# Recognizing an arginine and its neighbors on an S24 family peptidase

An arginine stands on a β-strand of the S24 family peptidase from Paramuribaculum intestinale, offering a positive charge beside a patch of aromatic and aliphatic side chains. A 63-residue minibinder addresses this site with two helices. All structures and binding outcomes described here come from computation, not measurement.

Target sequence: MLKQTSGADGDPSRASKDLDTGSIDRTNPGATRPRIPFTAAAGALSIATNAACDADCERFPVITTFPAYDFTIKIEGDSMAPDYLSGDELACRFVDYPANIKWGEPHILDTRDGVVFKIPYFGGDQIMCRSINPDGPSFLVDCADVLHVASIVGFTRQLQP

Starting binder: NPSEKQIVIEIFLDLAEKLYKLARAVEGKDEELEKLIEEMIKELQELFQRAMKEVRERERRRQ

Structure prediction before any mutation:
């Protein structure tokens, strides 16, 4: 008897979820975001850019009342007090470094010597890093050692121990 | 007893912080002043690099 063949695009559904993306979808408010440990080794923020390889990374639901962000990080220490306290969970958005860094504003820097949270100022081939806390350290980071940069769009703070 | 390197870092950070605050205060309000402040920031960056080169050379000679 006669055969029927449906030509044309018979597999549109296959393309929907087979591709792995290495970036955070900022337009999907129901998604999760990775949580990066503050004491992580150099390159720790690359976990946030490679969703398929984040098997060991905690993921938390997106806080929909915040501006779009790519990852969170819980800070340790008081060097950015009083504006930011130890235990604050920062919601962070990657910036295109060096073009889009906002010098003089707090940033997360992923450096070859580890992750730091400081106020960066441009110093040529080095970044001058300043703590908000006047007792906190100031130091230099070579521009060549900076792997990723993120700005802060919000944070959460627990008020009870 | 901060090191000579650390003293230079702290001084230039104080100056940079003040210039960036001034730039933000006049942003969008006075284009000529914004350009002047940008020039001052560039000169401060050059001066920092010269100062740090001198400090590193003095430390190396002491080694």
């Amino acid at each position: 008897m006669l055969k029927q063949t449906s030509g044309a695009d018979g597999d549109p559904s296959r393309a929907s979820k087979d591709l792995d993306t290495g970036s955070i979808d900022r337009t999907n408010p129901g998604a999760t975001r990775p949580r990066i440990p503050f004491t992580a080794a150099a390159g720790a923020l690359s976990i946030a850019t490679n969703a398929a390889c984040d098997a060991d990374c905690e993921r938390f639901p997106v806080i929909t009342t915040f501006p779009a962000y790519d990852f969170t990080i819980k800070i340790e220490g008081d060097s950015m007090a009083p504006d930011y306290l130890s235990g604050d969970e920062l919601a962070c958005r990657f910036v295109d470094y060096p073009a889009n860094i906002k010098w003089g504003e707090p940033h997360i820097l992923d450096t070859r010597d580890g992750v730091v949270f400081k106020i960066p100022y441009f110093g040529g081939d080095q970044i001058m890093c300043r703590s908000i806390n006047p007792d906190g350290p100031s130091f230099l980071v070579d521009c060549a050692d900076v792997l990723h940069v993120a700005s802060i769009v919000g944070f959460t703070r627990q008020l009870q121990p | 007893n901060p090191s000579e390197k650390q003293i230079v870092i702290e001084i230039f950070l104080d100056l940079a912080e003040k210039l960036y605050k001034l730039a933000r205060a006049v942003e969008g309000k006075d284009e000529e002043l914004e350009k002047l402040i940008e020039e001052m920031i560039k000169e401060l960056q050059e001066l920092f690099q010269r100062a740090m080169k001198e400090v590193r050379e003095r430390e190396r000679r002491r080694q």

Residues numbered above 100, including that arginine, Arg130, belong to the target; all lower numbers belong to the binder. Each candidate is built on, and compared with, the best design so far, called the template.

## Q45E

Gln45, in the binder's second helix, rests against the target's Phe122. Exchanging its amide for a carboxylate is predicted to be advantageous, and this candidate becomes the template. Glu45 is nearly the same shape and keeps the same contact, so the interface offers no evident reason for the gain.

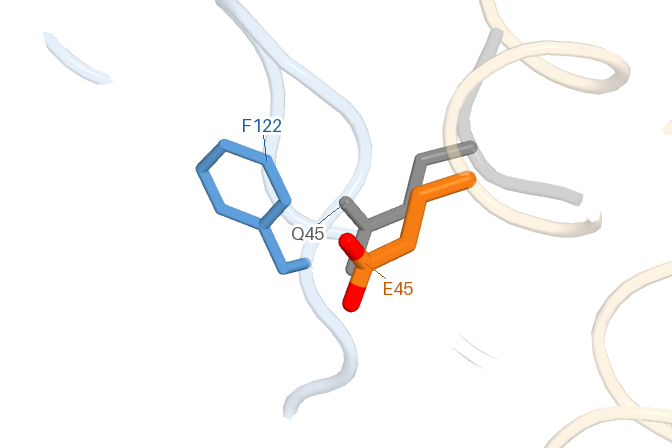
Q45E beside Phe122, with the old side chain gray, the new one orange and target residues blue. The close-ups each come from a single predicted structure, whose polar contacts are dashed; the text follows the consensus of the predictions, so the two can differ.

## Y20H, R24Y, F48W and Q49F

In the first helix, Tyr20 lies against Trp103 and Tyr121, while Arg24 grazes Gly104 and Glu105. In the second, Phe48 covers Gly123, Met128 and Leu140, and Gln49 meets Gly123 and Gly124. Predicted affinity falls sharply, and no reliable binding arrangement emerges. Two enlarged side chains may crowd the glycine loop, although the four edits cannot be separated.

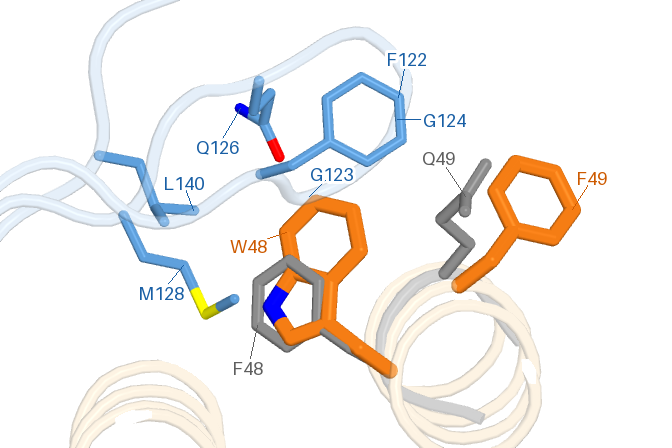
F48W and Q49F, overlaid on the template's pose, near Gly123, Gly124, Met128 and Leu140.

## I9T, E10A, E17Q and F48A

Ile9 contacts Leu140, which Phe48 also reaches. Glu10 and Glu17 form salt bridges with Arg130, and Glu10 hydrogen-bonds to Ser138. The predicted effect is strongly negative, leaving the binder's placement uncertain. Removing two charges and much nonpolar surface probably weakens both kinds of attachment at once.

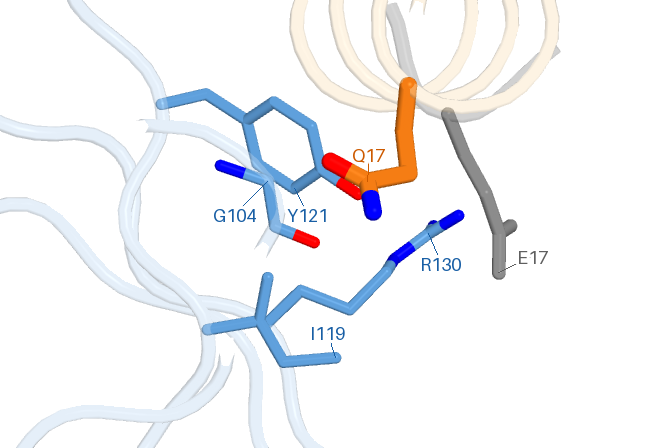
E17Q, overlaid on the template's pose, with Tyr121 and Arg130.

## Q6R, A16V, E17Q and F48H

Gln6 hydrogen-bonds to the backbone of Ser138, Ala16 sits against Tyr121, Glu17 pairs with Arg130, and Phe48 covers the patch around Met128. This combination is predicted to be severely damaging and yields no trustworthy complex. Plausible contributors include a more positive helix facing Arg130 and a polar ring over nonpolar surface.

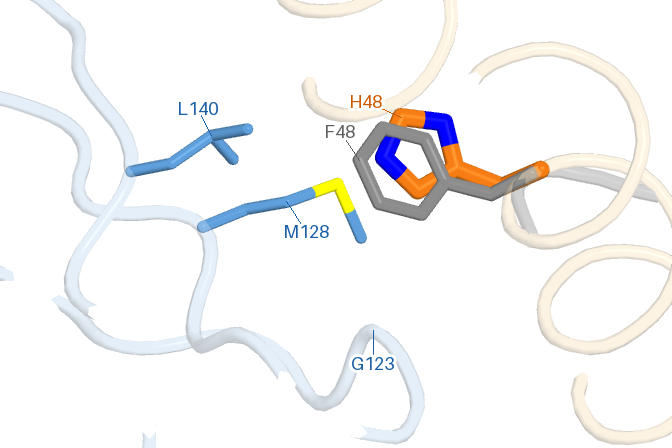
F48H, overlaid on the template's pose, with Gly123, Met128 and Leu140.

## K5E

Lys5, early in the first helix, leans on Leu140. Predicted affinity falls when its charge is reversed. Glu5 only brushes the leucine and Gln49 leaves Gly123, though Arg24 gains a salt bridge with Glu105. Lysine's longer hydrocarbon stem may suit a leucine neighbor better than a carboxylate does.

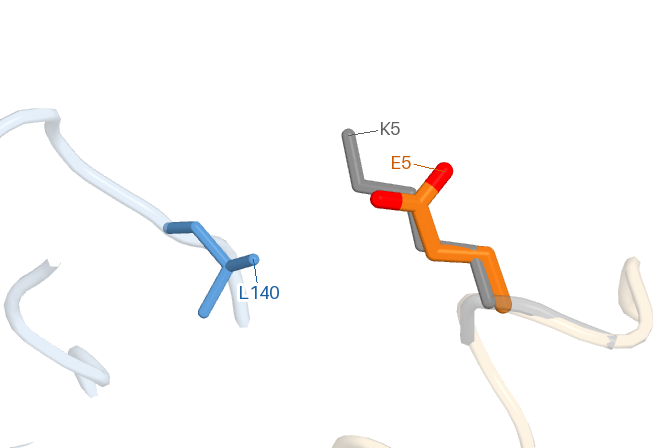
K5E next to Leu140.

## N1P, I9V, E10D and A23L

Asn1, at the binder's terminus, and Ala23, in the first helix, have no persistent target contacts. Ile9 touches Leu140, while Glu10 engages Arg130 and Ser138. The predicted effect is positive, and all four edits pass into the template.

Val9 still reaches Leu140, but Asp10 gives up the salt bridge and merely skims Ser138, and Phe48 loses Leu140. Pro1 and Leu23 remain clear of the target. The contacts do not explain the improvement; the binder's own fold might benefit, but no single edit can be credited.

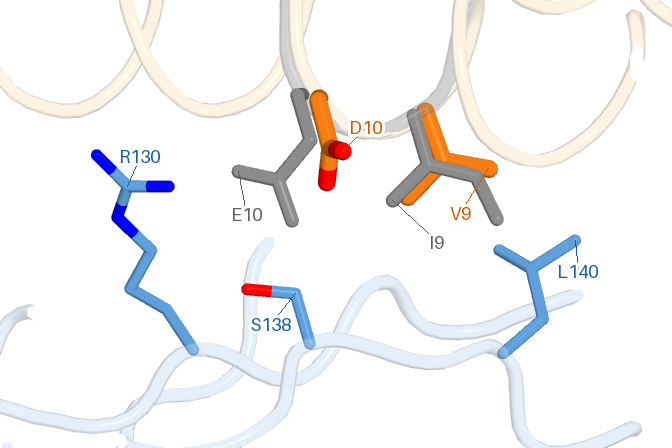
I9V and E10D with Arg130, Ser138 and Leu140.

## E45M

Glu45 lies against Phe122. Methionine here is predicted to be highly damaging. Met45 touches both Phe122 and Met128, and Glu17 gains contact with Tyr121. However, the binder's Arg56 loses a salt bridge with Asp125, Lys5 leaves Leu140, and Gln49 leaves Gly123. The extra nonpolar contact may come at the cost of how the second helix sits.

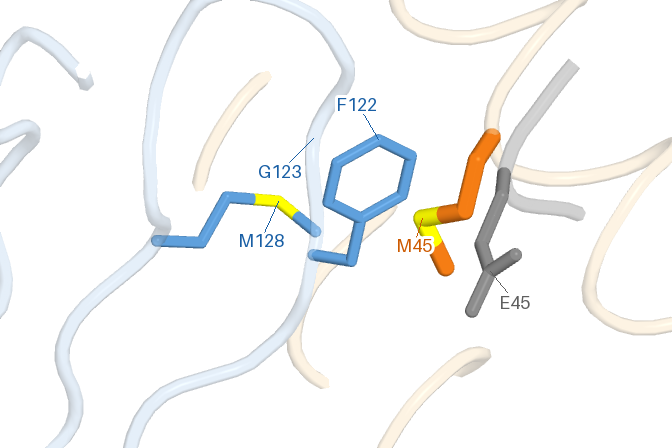
E45M among Phe122, Gly123 and Met128.

## R24Y

In this template, Arg24 hydrogen-bonds to the backbone of Gly104. Tyrosine is predicted to be tolerated, with essentially no change, so arginine stays. Tyr24 rests on Lys102 and bonds to the backbone of Trp103, apparently trading one interaction for a comparable one. Leu13 gains Cys129 and Phe48 regains Leu140, while Lys5 loses Leu140.

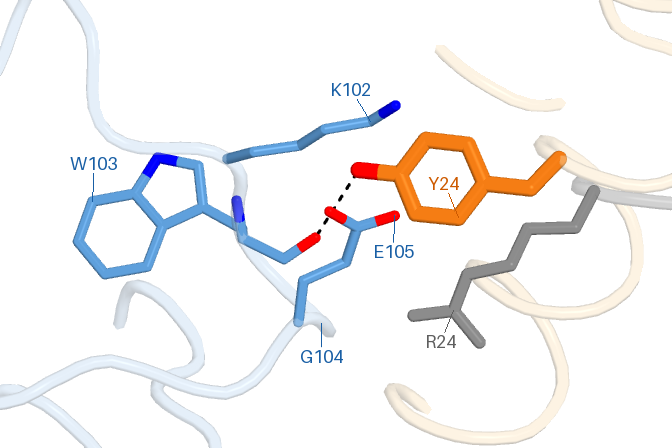
R24Y along the stretch from Lys102 to Glu105.

## D14Q

Asp14, in the first helix, forms a salt bridge with Arg130. With glutamine, predicted affinity falls. Gln14 finds no lasting partner, and Lys5 slips off Leu140. The likely cause is the lost charge, since an amide attracts a guanidinium group less than a carboxylate does.

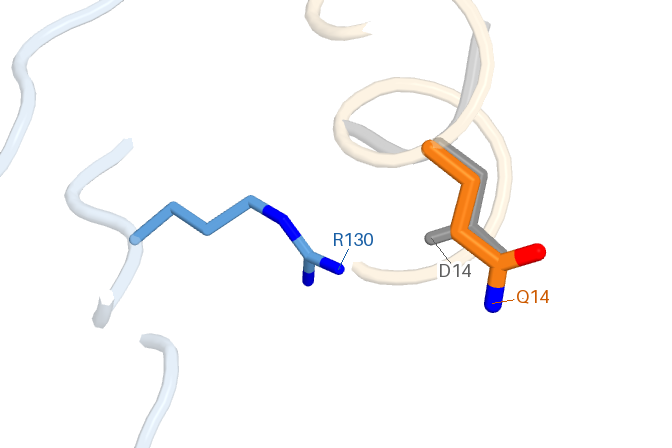
D14Q opposite Arg130.

## K5Q, D10P, E45M and Q49H

Lys5 touches Leu140, Asp10 skims Ser138, Glu45 meets Phe122, and Gln49 lies over Gly123 and Gly124. The predicted effect is heavily negative, with no dependable docking geometry. E45M is already costly alone, and proline, lacking a backbone NH, may also disrupt the first helix.

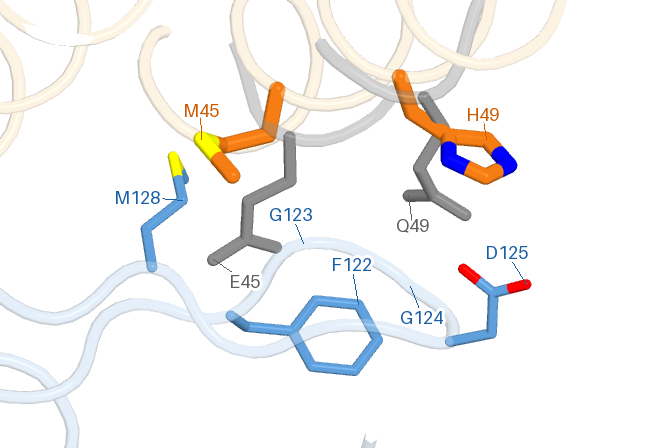
Q49H and E45M, overlaid on the template's pose, near Phe122, Gly123, Gly124 and Met128.

## D10Q, L13I, Y20K and E45S

Asp10 borders Ser138, and Leu13 nestles among Tyr121, Met128 and Arg130. Tyr20 contacts Trp103 and Tyr121, and Glu45 contacts Phe122. Predicted affinity falls steeply, and the model cannot place the binder with confidence. Losing the aromatic ring and reshaping the central leucine could both matter, but neither is isolated.

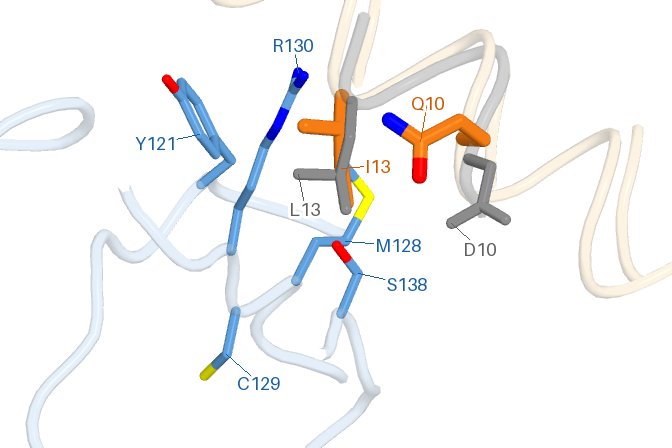
L13I and D10Q with Tyr121, Met128, Arg130 and Ser138.

## D10Q

Asp10 makes only glancing contact with Ser138. Glutamine alone is predicted to be very damaging. Gln10 lightly touches Arg130 and Ser138, and Leu13 gains a backbone hydrogen bond with Arg130. Lost are the links from Gln6 to Ser138, Arg56 to Asp125 and Lys5 to Leu140. Both aspartate and glutamate appear in templates here, suggesting that negative charge near Arg130 helps even without a direct salt bridge.

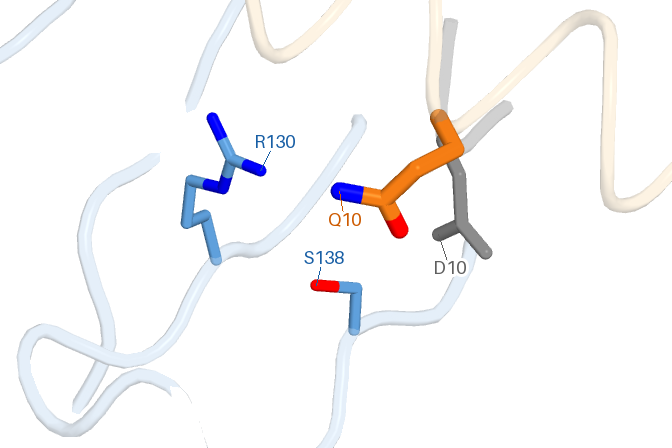
D10Q near Arg130 and Ser138.

## E45P

Glu45 contacts Phe122 from the second helix. The predicted effect of proline is neutral, and the template keeps glutamate. Pro45 touches Phe122 and Gly123, Phe48 regains Leu140, and Leu13 gains Cys129, while Gln49 leaves both glycines and Lys5 leaves Leu140. These changes may roughly cancel. Position 45 therefore seems not to require a charge, and the Lys5 contact seems dispensable.

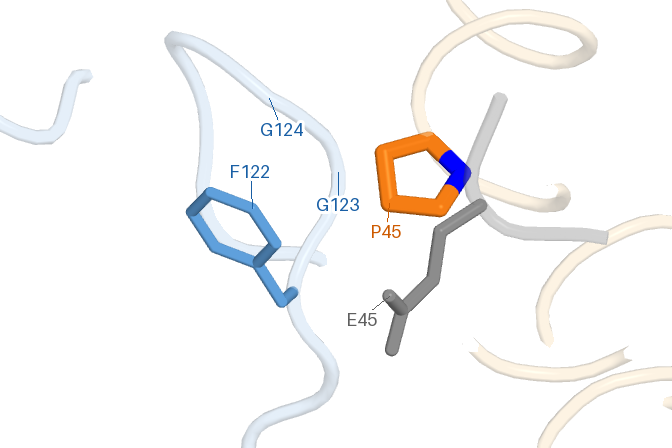
E45P with Phe122, Gly123 and Gly124.

## L13I, K18E, M40F and A51I

Leu13 touches Tyr121, Met128 and Arg130, whereas Lys18 in the first helix and Met40 and Ala51 in the second have no regular target partners. Together the edits are predicted to be strongly damaging. Ile13 keeps all three neighbors, the other positions still have none, and only the Lys5 contact disappears. The cause is unclear, though β-branched residues and added bulk could strain the helices.

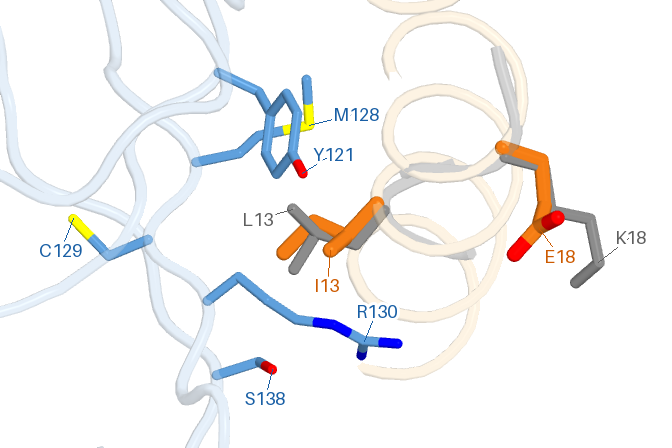
Close-up of L13I and K18E, with Tyr121, Met128 and Arg130.

## V9I, E17M, E45F and R56K

Val9 touches Leu140, Glu17 pairs with Arg130, and Glu45 meets Phe122. Arg56, in the second helix, bridges to Asp125 and hydrogen-bonds to Gln126. Predicted affinity falls a long way, and the binder shifts on the target.

Ile9 and Lys56 lose their partners, Met17 lies against Tyr121 and Arg130, and Phe45 moves onto Gly123 and Gly124. Asp14 also parts from Arg130. New nonpolar contacts probably cannot make up for the broken salt bridges.

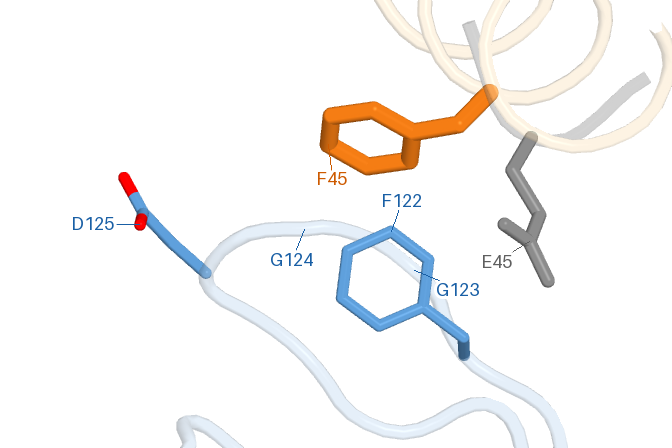
E45F beside the stretch from Phe122 to Asp125.

## Q6E, F12L, Y20K and E45H

Gln6 bonds to the Ser138 backbone, Phe12 in the first helix grazes Met128, Tyr20 rests on Trp103 and Tyr121, and Glu45 adjoins Phe122. The predicted effect is strongly negative, and no convincing complex forms. Glutamate lacks glutamine's side-chain hydrogen-bond donor, and lysine cannot reproduce an aromatic face, but the share of each edit is unknown.

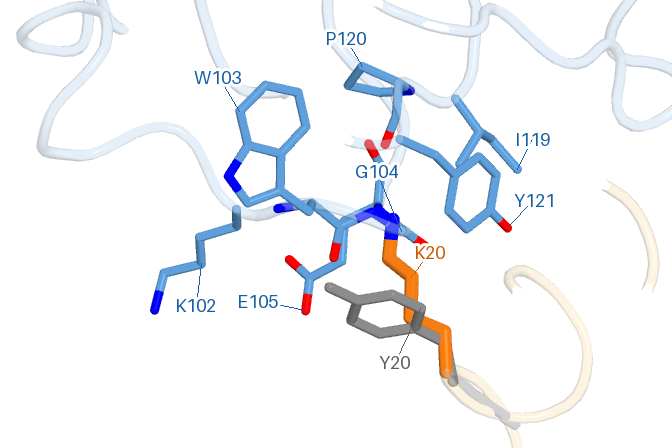
Y20K, overlaid on the template's pose, near Trp103 and Tyr121.

## E17Y

Glu17 forms a salt bridge with Arg130. Tyrosine in its place is predicted to be damaging. Tyr17 lies against the arginine, but Asp14 loses its salt bridge too. Gln6 and Asp10 gain hydrogen bonds with Ser138, and Leu13 reaches Cys129, yet these apparently do not compensate for the two ion pairs.

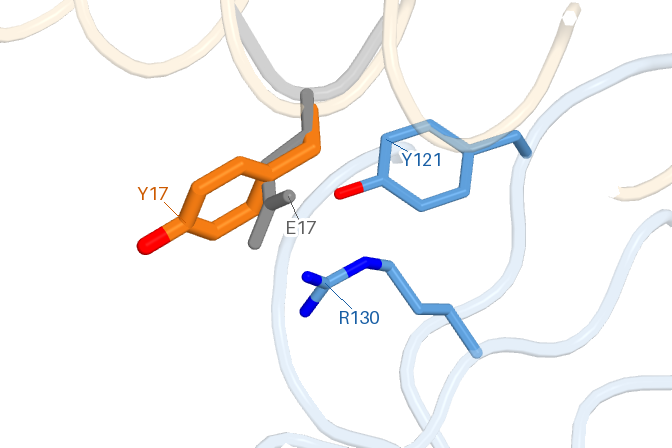
E17Y with Tyr121 and Arg130.

## The resulting design

The best design carries N1P, I9V, E10D, A23L and Q45E. It is predicted to bind far better than the starting design, with a confidently modelled interface.

Final binder: PPSEKQIVVDIFLDLAEKLYKLLRAVEGKDEELEKLIEEMIKELEELFQRAMKEVRERERRRQ

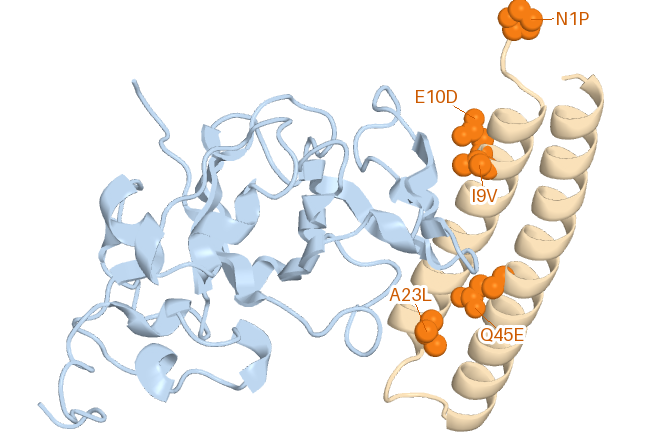
The final complex, with the target pale blue, the binder pale orange and side chains that differ from the start as orange spheres.

## What the target asks of a binder

The predictions favor carboxylates around the target's Arg130: binder Asp14 and Glu17 as direct partners, and an acidic residue at position 10. Replacing any one with a neutral residue lowers predicted affinity.

Next to them, the favored design places Leu13 on Tyr121 and Met128, small Ala16 on Tyr121, aromatic Tyr20 on Trp103 and Tyr121, Phe48 on Gly123 and Met128, and Val9 on Leu140. Gln6 bonds to the Ser138 backbone, Gln49 lies over the glycine loop, and Arg56 engages Asp125 and Gln126. These positions change only in groups, so their individual requirements are less certain.

At the margins, the predictions accept arginine or tyrosine at 24 and glutamate or proline at 45. They argue against glutamate at 5, methionine at 45, and trading the salt bridges to Arg130 for nonpolar contact.